Interviewer: The target is the ATP synthase epsilon chain from Pelagibacteraceae bacterium TMED170.

Target sequence: MSESFNLEIISPENIIFKSDVIEVTIPAFEGLMSILKDHIPLVTFLRPGFIQVKTKDSSKKFYIEEGTVEFTNNQLLILSSSAKNLEYFKKDKINEMILDSKKEINNEEISDKERYILSYKIETLNEINL

Starting minibinder: GEKVSRKKILKLLRRIMRRLGGIPPDISEDEIDDMSAEELLELFAEAAESRGPPPEEQRELARDLIRFLRKVVRAEAEEDEEDRRRSQ

Predicted complex (target, then binder):
Amino acid sequence: MSESFNLEIISPENIIFKSDVIEVTIPAFEGLMSILKDHIPLVTFLRPGFIQVKTKDSSKKFYIEEGTVEFTNNQLLILSSSAKNLEYFKKDKINEMILDSKKEINNEEISDKERYILSYKIETLNEINL
Amino acid sequence: GEKVSRKKILKLLRRIMRRLGGIPPDISEDEIDDMSAEELLELFAEAAESRGPPPEEQRELARDLIRFLRKVVRAEAEEDEEDRRRSQ
Repeated sequence: MSESFNLEIISPENIIFKSDVIEVTIPAFEGLMSILKDHIPLVTFLRPGFIQVKTKDSSKKFYIEEGTVEFTNNQLLILSSSAKNLEYFKKDKINEMILDSKKEINNEEISDKERYILSYKIETLNEINL
Repeated sequence: GEKVSRKKILKLLRRIMRRLGGIPPDISEDEIDDMSAEELLELFAEAAESRGPPPEEQRELARDLIRFLRKVVRAEAEEDEEDRRRSQ
């Protein structure tokens, strides 16, 4: 019995990830939600966080700052300019991203919305280092 | 892969445009299916302009999709330019 469905995570330039998967957890606008085979159709968008992917053999995490999600006919499509596989994140790069974001959050020229997104990004990146 | 990804992107954009009420009624499904990424971007941006301000969540979704579509258009243009240089 197949419990899997198809997932594609796509940037404007290339396919970030394509596989049959068992469960995907997304940081949807409404909150964290899990998608399994035969989930009802949906279209939503993502807030900064992690896409967690479970396959038969492994699990994978993708860092994401934004994205659009569509699920229909057991096919999950995620469009994002920012999705990155955490397997390729080096600790030094993550620390650099945190430091850069901390510098930017102290910039008085950014909006309150930009400051909120930066603070959430810093919190998310710190969780990777754990 | 990449060819299927573009078709799915455009299909998703059409669904979202319908959800936001952004498809003019005088444009048929066949016409939209034939549109390039650039043509769809122009249509989507025009529709967003003409409808007045939607709820905040819908504005964020539309902005993200327009930004993503602009990057698709840019990536296509760069690939076409590279192909022309190789064929010289």

Designer: All structures and binding outcomes here are computed predictions, not measurements.

Interviewer: The first round is L65Q. The binder's Leu65 rests against the target's Thr68.

Designer: The swap is predicted to weaken binding, and no reliable bound arrangement emerges. A polar amide probably suits this spot less than a greasy leucine. The starting design remains our template.

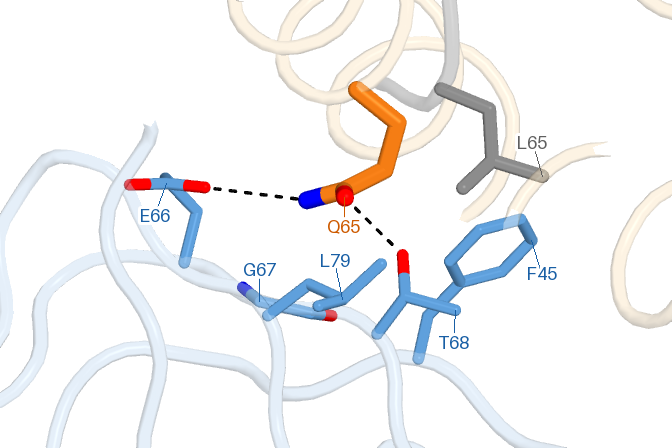
L65Q near the target's Thr68 and Leu79, with the old side chain gray, the new one orange and target residues blue. Throughout, dashed lines are the polar contacts of just the one model drawn; the discussion ignores those that don't recur across predictions.

Interviewer: Next come L12M and E57Q. Leu12 touches the target's Glu70, Leu77 and Leu79, and Glu57 its Phe45.

Designer: Predicted binding is about level, so neither is kept. Met12 retains only the target's Leu77, while Gln57 reaches both its Phe29 and Phe45, perhaps a fair trade.

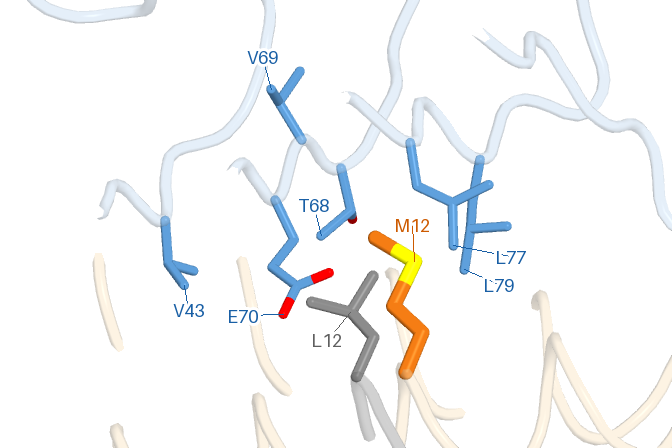
L12M beside the target's Glu70, Leu77 and Leu79.

Interviewer: What about G1D with F68S? Gly1 grazes the target's Ile15, and Phe68 covers its Ser11, Pro12, Leu79 and Ser80.

Designer: That is a poorer predicted binder, with uncertain placement. Losing the large ring is the likelier cause, though the swaps come together.

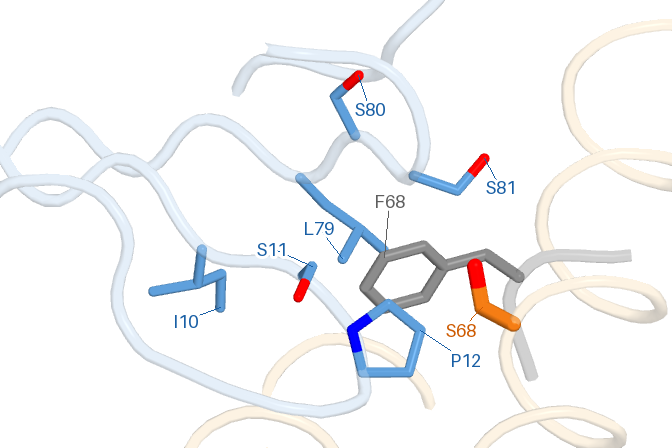
F68S facing the target's Pro12, Leu79 and Ser80.

Interviewer: And E57R with V72I? Glu57 lies on the target's Phe45, Val72 on its Pro12.

Designer: The prediction hardly moves, and the template stands. Arg57 forms a salt bridge with the target's Glu30 and hydrogen bonds with its Val43 backbone and Thr44, but leaves Phe45, which may cancel the gain. Ile72 stays on the target's Pro12.

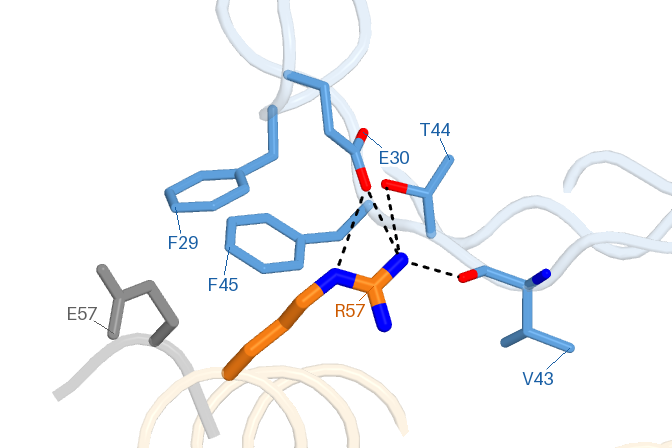
E57R near the target's Phe29, Glu30 and Thr44.

Interviewer: Now K8E and K71R. Lys8 pairs with the target's Glu8, and Lys71 leans on its Pro12 and Ser81.

Designer: Together they are predicted to weaken binding, leaving no dependable pose. Replacing a salt bridge with two facing acids could explain it, but Arg71 may contribute.

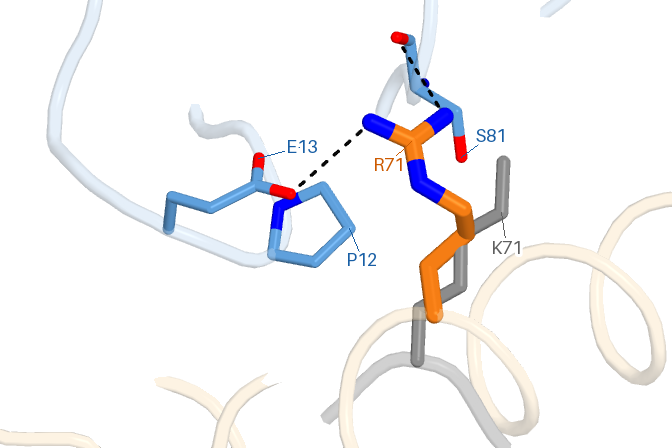
K71R beside the target's Pro12, Glu13 and Ser81.

Interviewer: Then L61V and D64S. Leu61 contacts the target's Phe45 and Thr68, while Asp64 just brushes its Glu66.

Designer: This is a far better predicted binder and becomes the template. Val61 sits along the target's Val43, Thr44 and Phe45. Ser64 hydrogen bonds to its Thr68 side chain and the backbone at Gly67 and Thr68. Elsewhere, the binder's Val4 gains a backbone hydrogen bond with the target's Glu13. Smaller side chains and one less acid near Glu66 may let the helix settle, though I can't divide the credit.

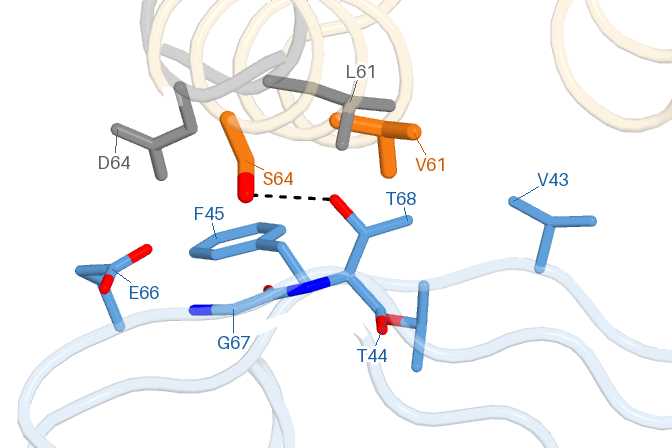
L61V and D64S against the target's Val43, Phe45, Gly67 and Thr68.

Interviewer: How does A75T fare? Ala75 scarcely meets the target's Glu13.

Designer: Predicted binding is essentially unchanged, so alanine stays. Thr75 only skims the target's Pro12 and Glu13, probably too lightly to matter.

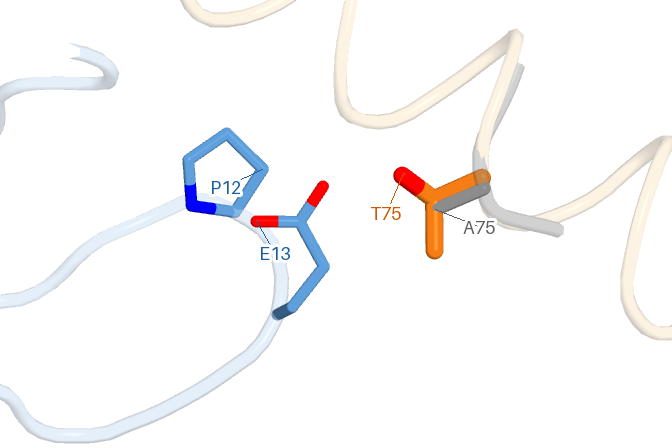
A75T near the target's Pro12 and Glu13.

Interviewer: Take I16H with F68I. Ile16 now touches the target's Glu70, and Phe68 still spans its Ser11, Pro12, Leu79 and Ser80.

Designer: The pair is predicted to weaken binding sharply, and no trustworthy pose remains. Histidine adds polarity and isoleucine lacks the broad ring, so either might spoil the packing.

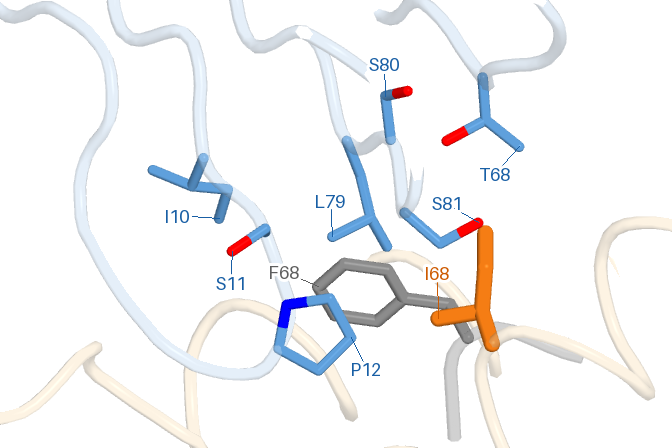
F68I facing the target's Ile10, Pro12 and Leu79.

Interviewer: And K8N alone? Lys8 bridges to the target's Glu8 but also lies near its positively charged Lys18.

Designer: It makes a poorer predicted binder. Asn8 holds no lasting contact, and the backbone bond from the binder's Val4 disappears. Asparagine is probably too short to reach the target's Glu8.

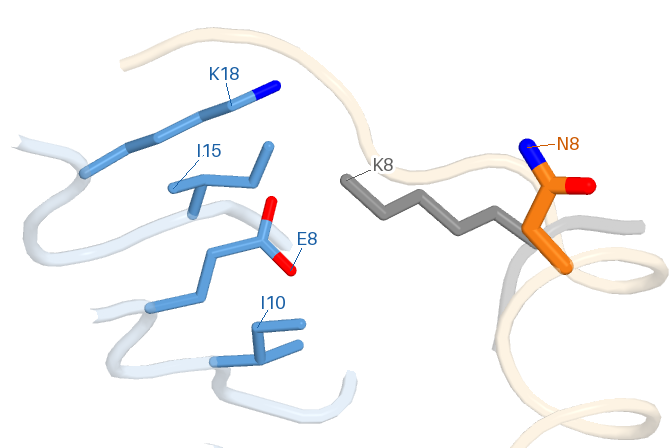
K8N near the target's Glu8 and Lys18.

Interviewer: What happens with I9M? In this template, Ile9 rests on the target's Pro12.

Designer: The swap is predicted to strengthen binding, and we carry it forward. Met9 touches the same proline. The binder's Ile16 gains the target's Leu79, while Leu65 stops packing against its Thr68. Methionine's flexibility may help, but the contacts give no clear explanation.

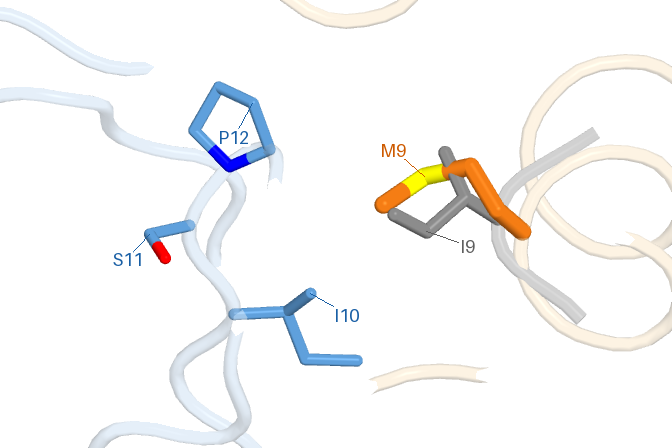
I9M beside the target's Ile10, Ser11 and Pro12.

Interviewer: Next, K8Y and K71D. Lys8 still sits by the target's Glu8 and Lys18. Lys71 touches its Pro12 and hydrogen bonds to its Ser81.

Designer: We get a better predicted binder and a new template. Tyr8 lies against the target's Glu8 and hydrogen bonds to it, while Asp71 keeps both partners. The binder's Leu12 also gains the target's Ile10, and Arg15 bonds to its Gln75. Tyrosine plausibly offers the reach asparagine lacks without lysine's repulsion from Lys18, although Asp71 could share the credit.

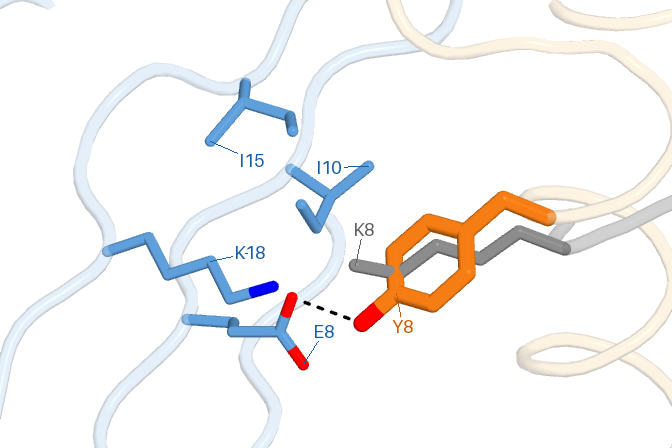
K8Y near the target's Glu8, Ile10 and Lys18.

Interviewer: How about L13I and E60Q? Leu13 grazes the target's Leu79, and Glu60 lies on its Phe45.

Designer: They are predicted to weaken binding. Both keep their contacts, but the links just gained by the binder's Leu12 and Arg15 vanish. Branching at position 13 might nudge the first helix, though the cause is unclear.

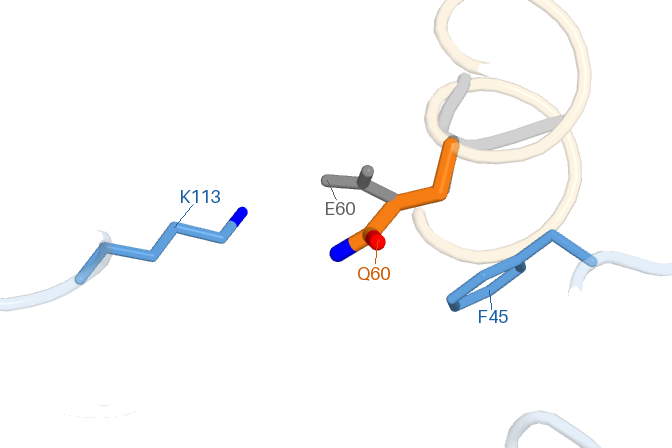
E60Q near the target's Phe45 and Lys113.

Interviewer: R51A and P53G change binder residues with no regular target contact.

Designer: Predicted binding is much the same, and the template stays. Neither replacement engages the target, and a few contacts lost elsewhere seem to cost little.

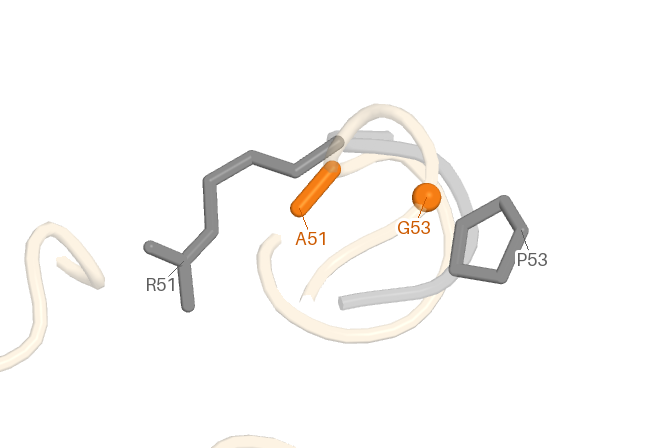
R51A and P53G, with no target residue close enough to draw.

Interviewer: Now E2I and F68Y. Glu2 pairs backbone to backbone with the target's Ile15. Phe68 covers its Ile10, Ser11, Pro12, Leu79 and Ser80.

Designer: The result is a far poorer predicted binder. Ile2 keeps the backbone bond. Tyr68 hydrogen bonds to the target's backbone at Ile10 and Ser11, but the binder's Leu12 loses Ile10 and Arg15 loses Gln75. I suspect the hydroxyl crowds a site fitted to phenylalanine, though Ile2 isn't excluded.

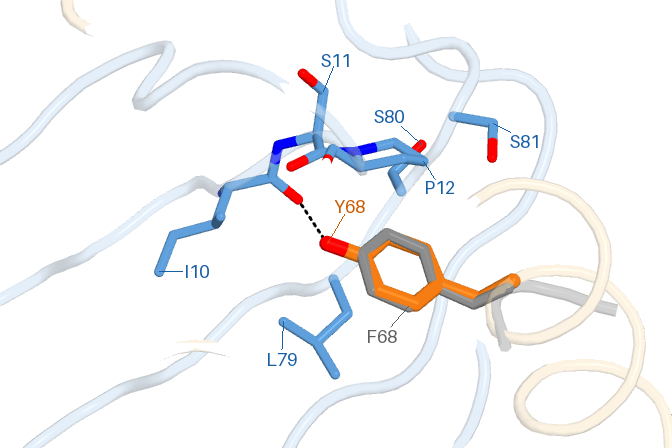
F68Y among the target's Ile10, Ser11, Pro12 and Leu79.

Interviewer: And S28T with E60G? Ser28 makes no consistent contact, and Glu60 touches the target's Phe45.

Designer: There is no real predicted change, so neither is adopted. Thr28 stays clear of the target and Gly60 only skims its Phe45, suggesting the side chain at 60 is dispensable.

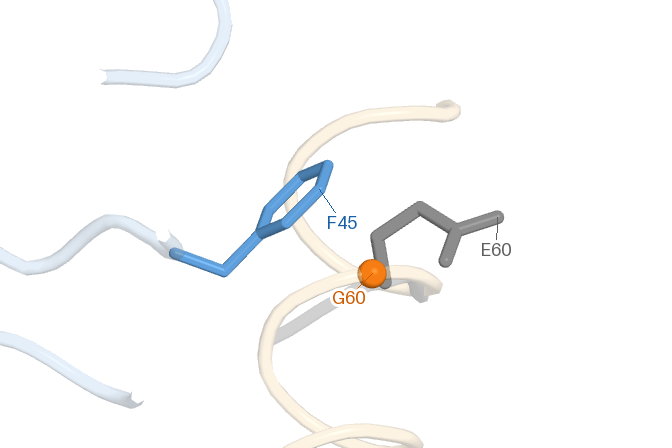
E60G beside the target's Phe45.

Interviewer: Then K3N with L65Q. Lys3 brushes the target's Glu13 and Asn14, while Leu65 now makes a backbone hydrogen bond with its Thr68.

Designer: These are predicted to weaken binding greatly, with no convincing placement. L65Q also hurts alone in the first round, so it is the main suspect.

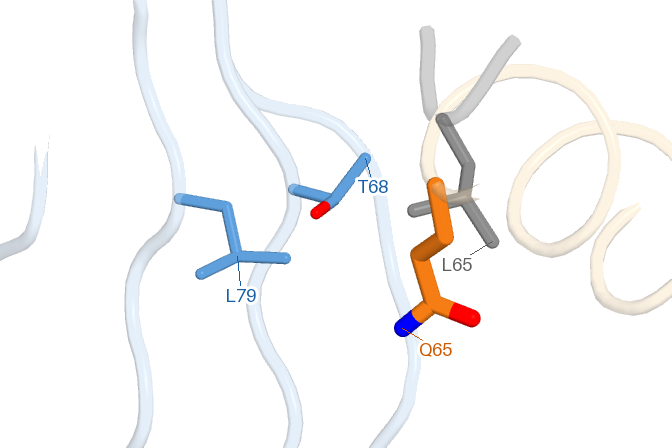
L65Q near the target's Thr68 and Leu79.

Interviewer: What of E57R with F68I? Glu57 touches the target's Phe29 and Phe45 and bonds to its Thr44. Phe68 fills its usual site between the target's Pro12 and Leu79.

Designer: That gives a much poorer predicted binder. Arg57 has only a salt bridge to the target's Glu30, and Ile68 only its Leu79. Since E57R appears in an earlier neutral pair, the missing ring is probably the larger problem.

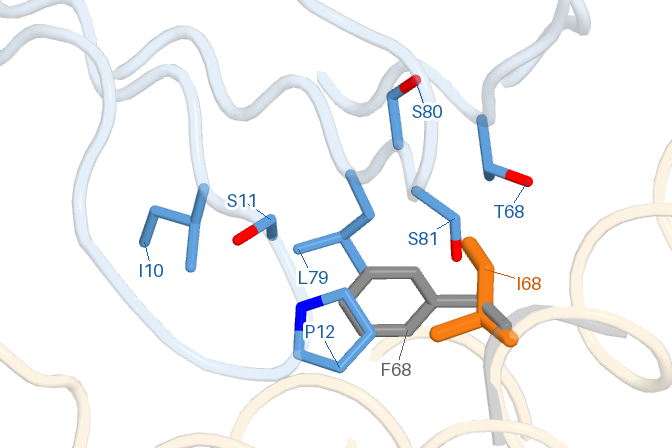
F68I facing the target's Ser11, Pro12, Leu79 and Ser80.

Interviewer: Next, V61T and L65H. Val61 lies along the target's Val43, Thr44 and Phe45, and Leu65 has its backbone bond with the target's Thr68.

Designer: They are predicted to weaken binding severely, and the pose becomes unreliable. Both add polar groups where the helix meets the target, which may be costly to bury.

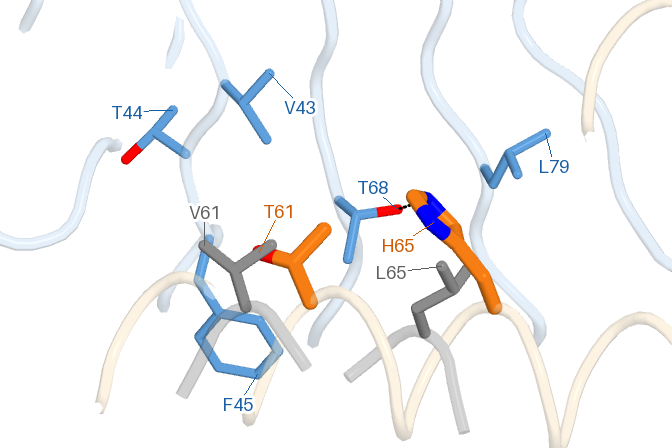
V61T and L65H near the target's Val43, Phe45 and Thr68.

Interviewer: And G1I with A75S? Gly1 grazes the target's Asn14 and Ile15, and Ala75 now rests on its Glu13.

Designer: Predicted binding holds about steady, so the template is unchanged. Ile1 touches the target's Asn14 and Ser75 hydrogen bonds to its Glu13, but such peripheral contacts seem to add little.

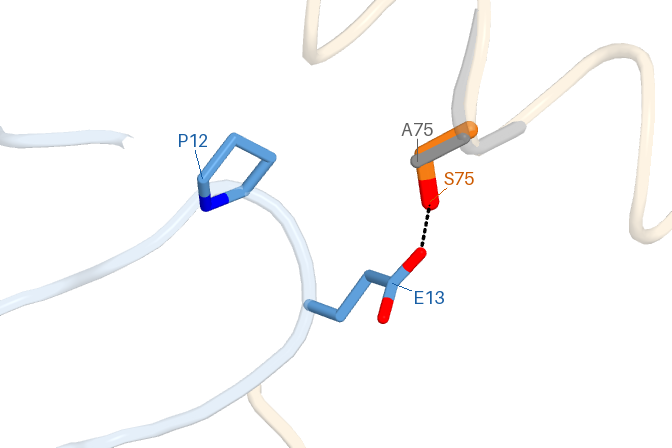
A75S beside the target's Pro12 and Glu13.

Interviewer: Which design comes out best?

Designer: The one carrying L61V, D64S, I9M, K8Y and K71D. It is a far better predicted binder than the start, with a confidently modelled interface.

Final sequence: GEKVSRKYMLKLLRRIMRRLGGIPPDISEDEIDDMSAEELLELFAEAAESRGPPPEEQREVARSLIRFLRDVVRAEAEEDEEDRRRSQ

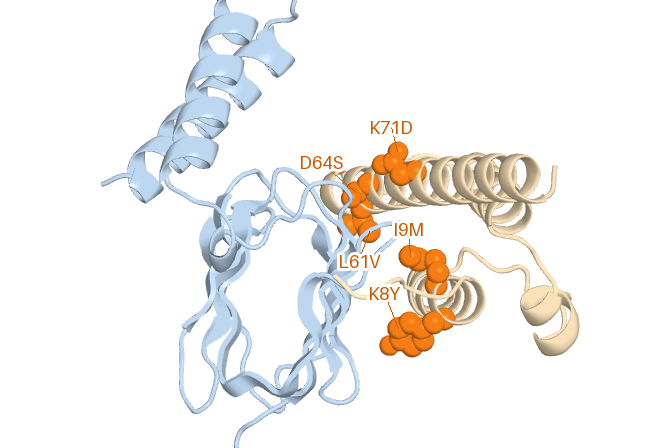
The final complex, with the target pale blue, the binder pale orange and side chains that differ from the start as orange spheres.

Interviewer: So what does this target want from a binder?

Designer: The predictions favor a closely fitted, largely nonpolar face on the binder's fourth helix: phenylalanine at 68 over the target's Ile10, Pro12 and Leu79, leucine at 65, and valine at 61 against its Val43 to Phe45. Alongside valine, they favor a small hydrogen-bonding serine at 64, facing the target's Gly67 and Thr68.

On the first helix, they favor methionine at 9 against the target's Pro12, and a long side chain at 8 that can bond to its Glu8, best seen with tyrosine accompanied by Asp71. The binder's Leu12 and Ile16 supply further packing, and Arg15 and Arg19 pair with the target's Glu70.

Binder positions 1, 28, 51, 53 and 75 look tolerant. The predictions argue against polar replacements at 65, short or acidic residues at 8, and serine, isoleucine or tyrosine at 68, though much of that evidence comes from paired swaps.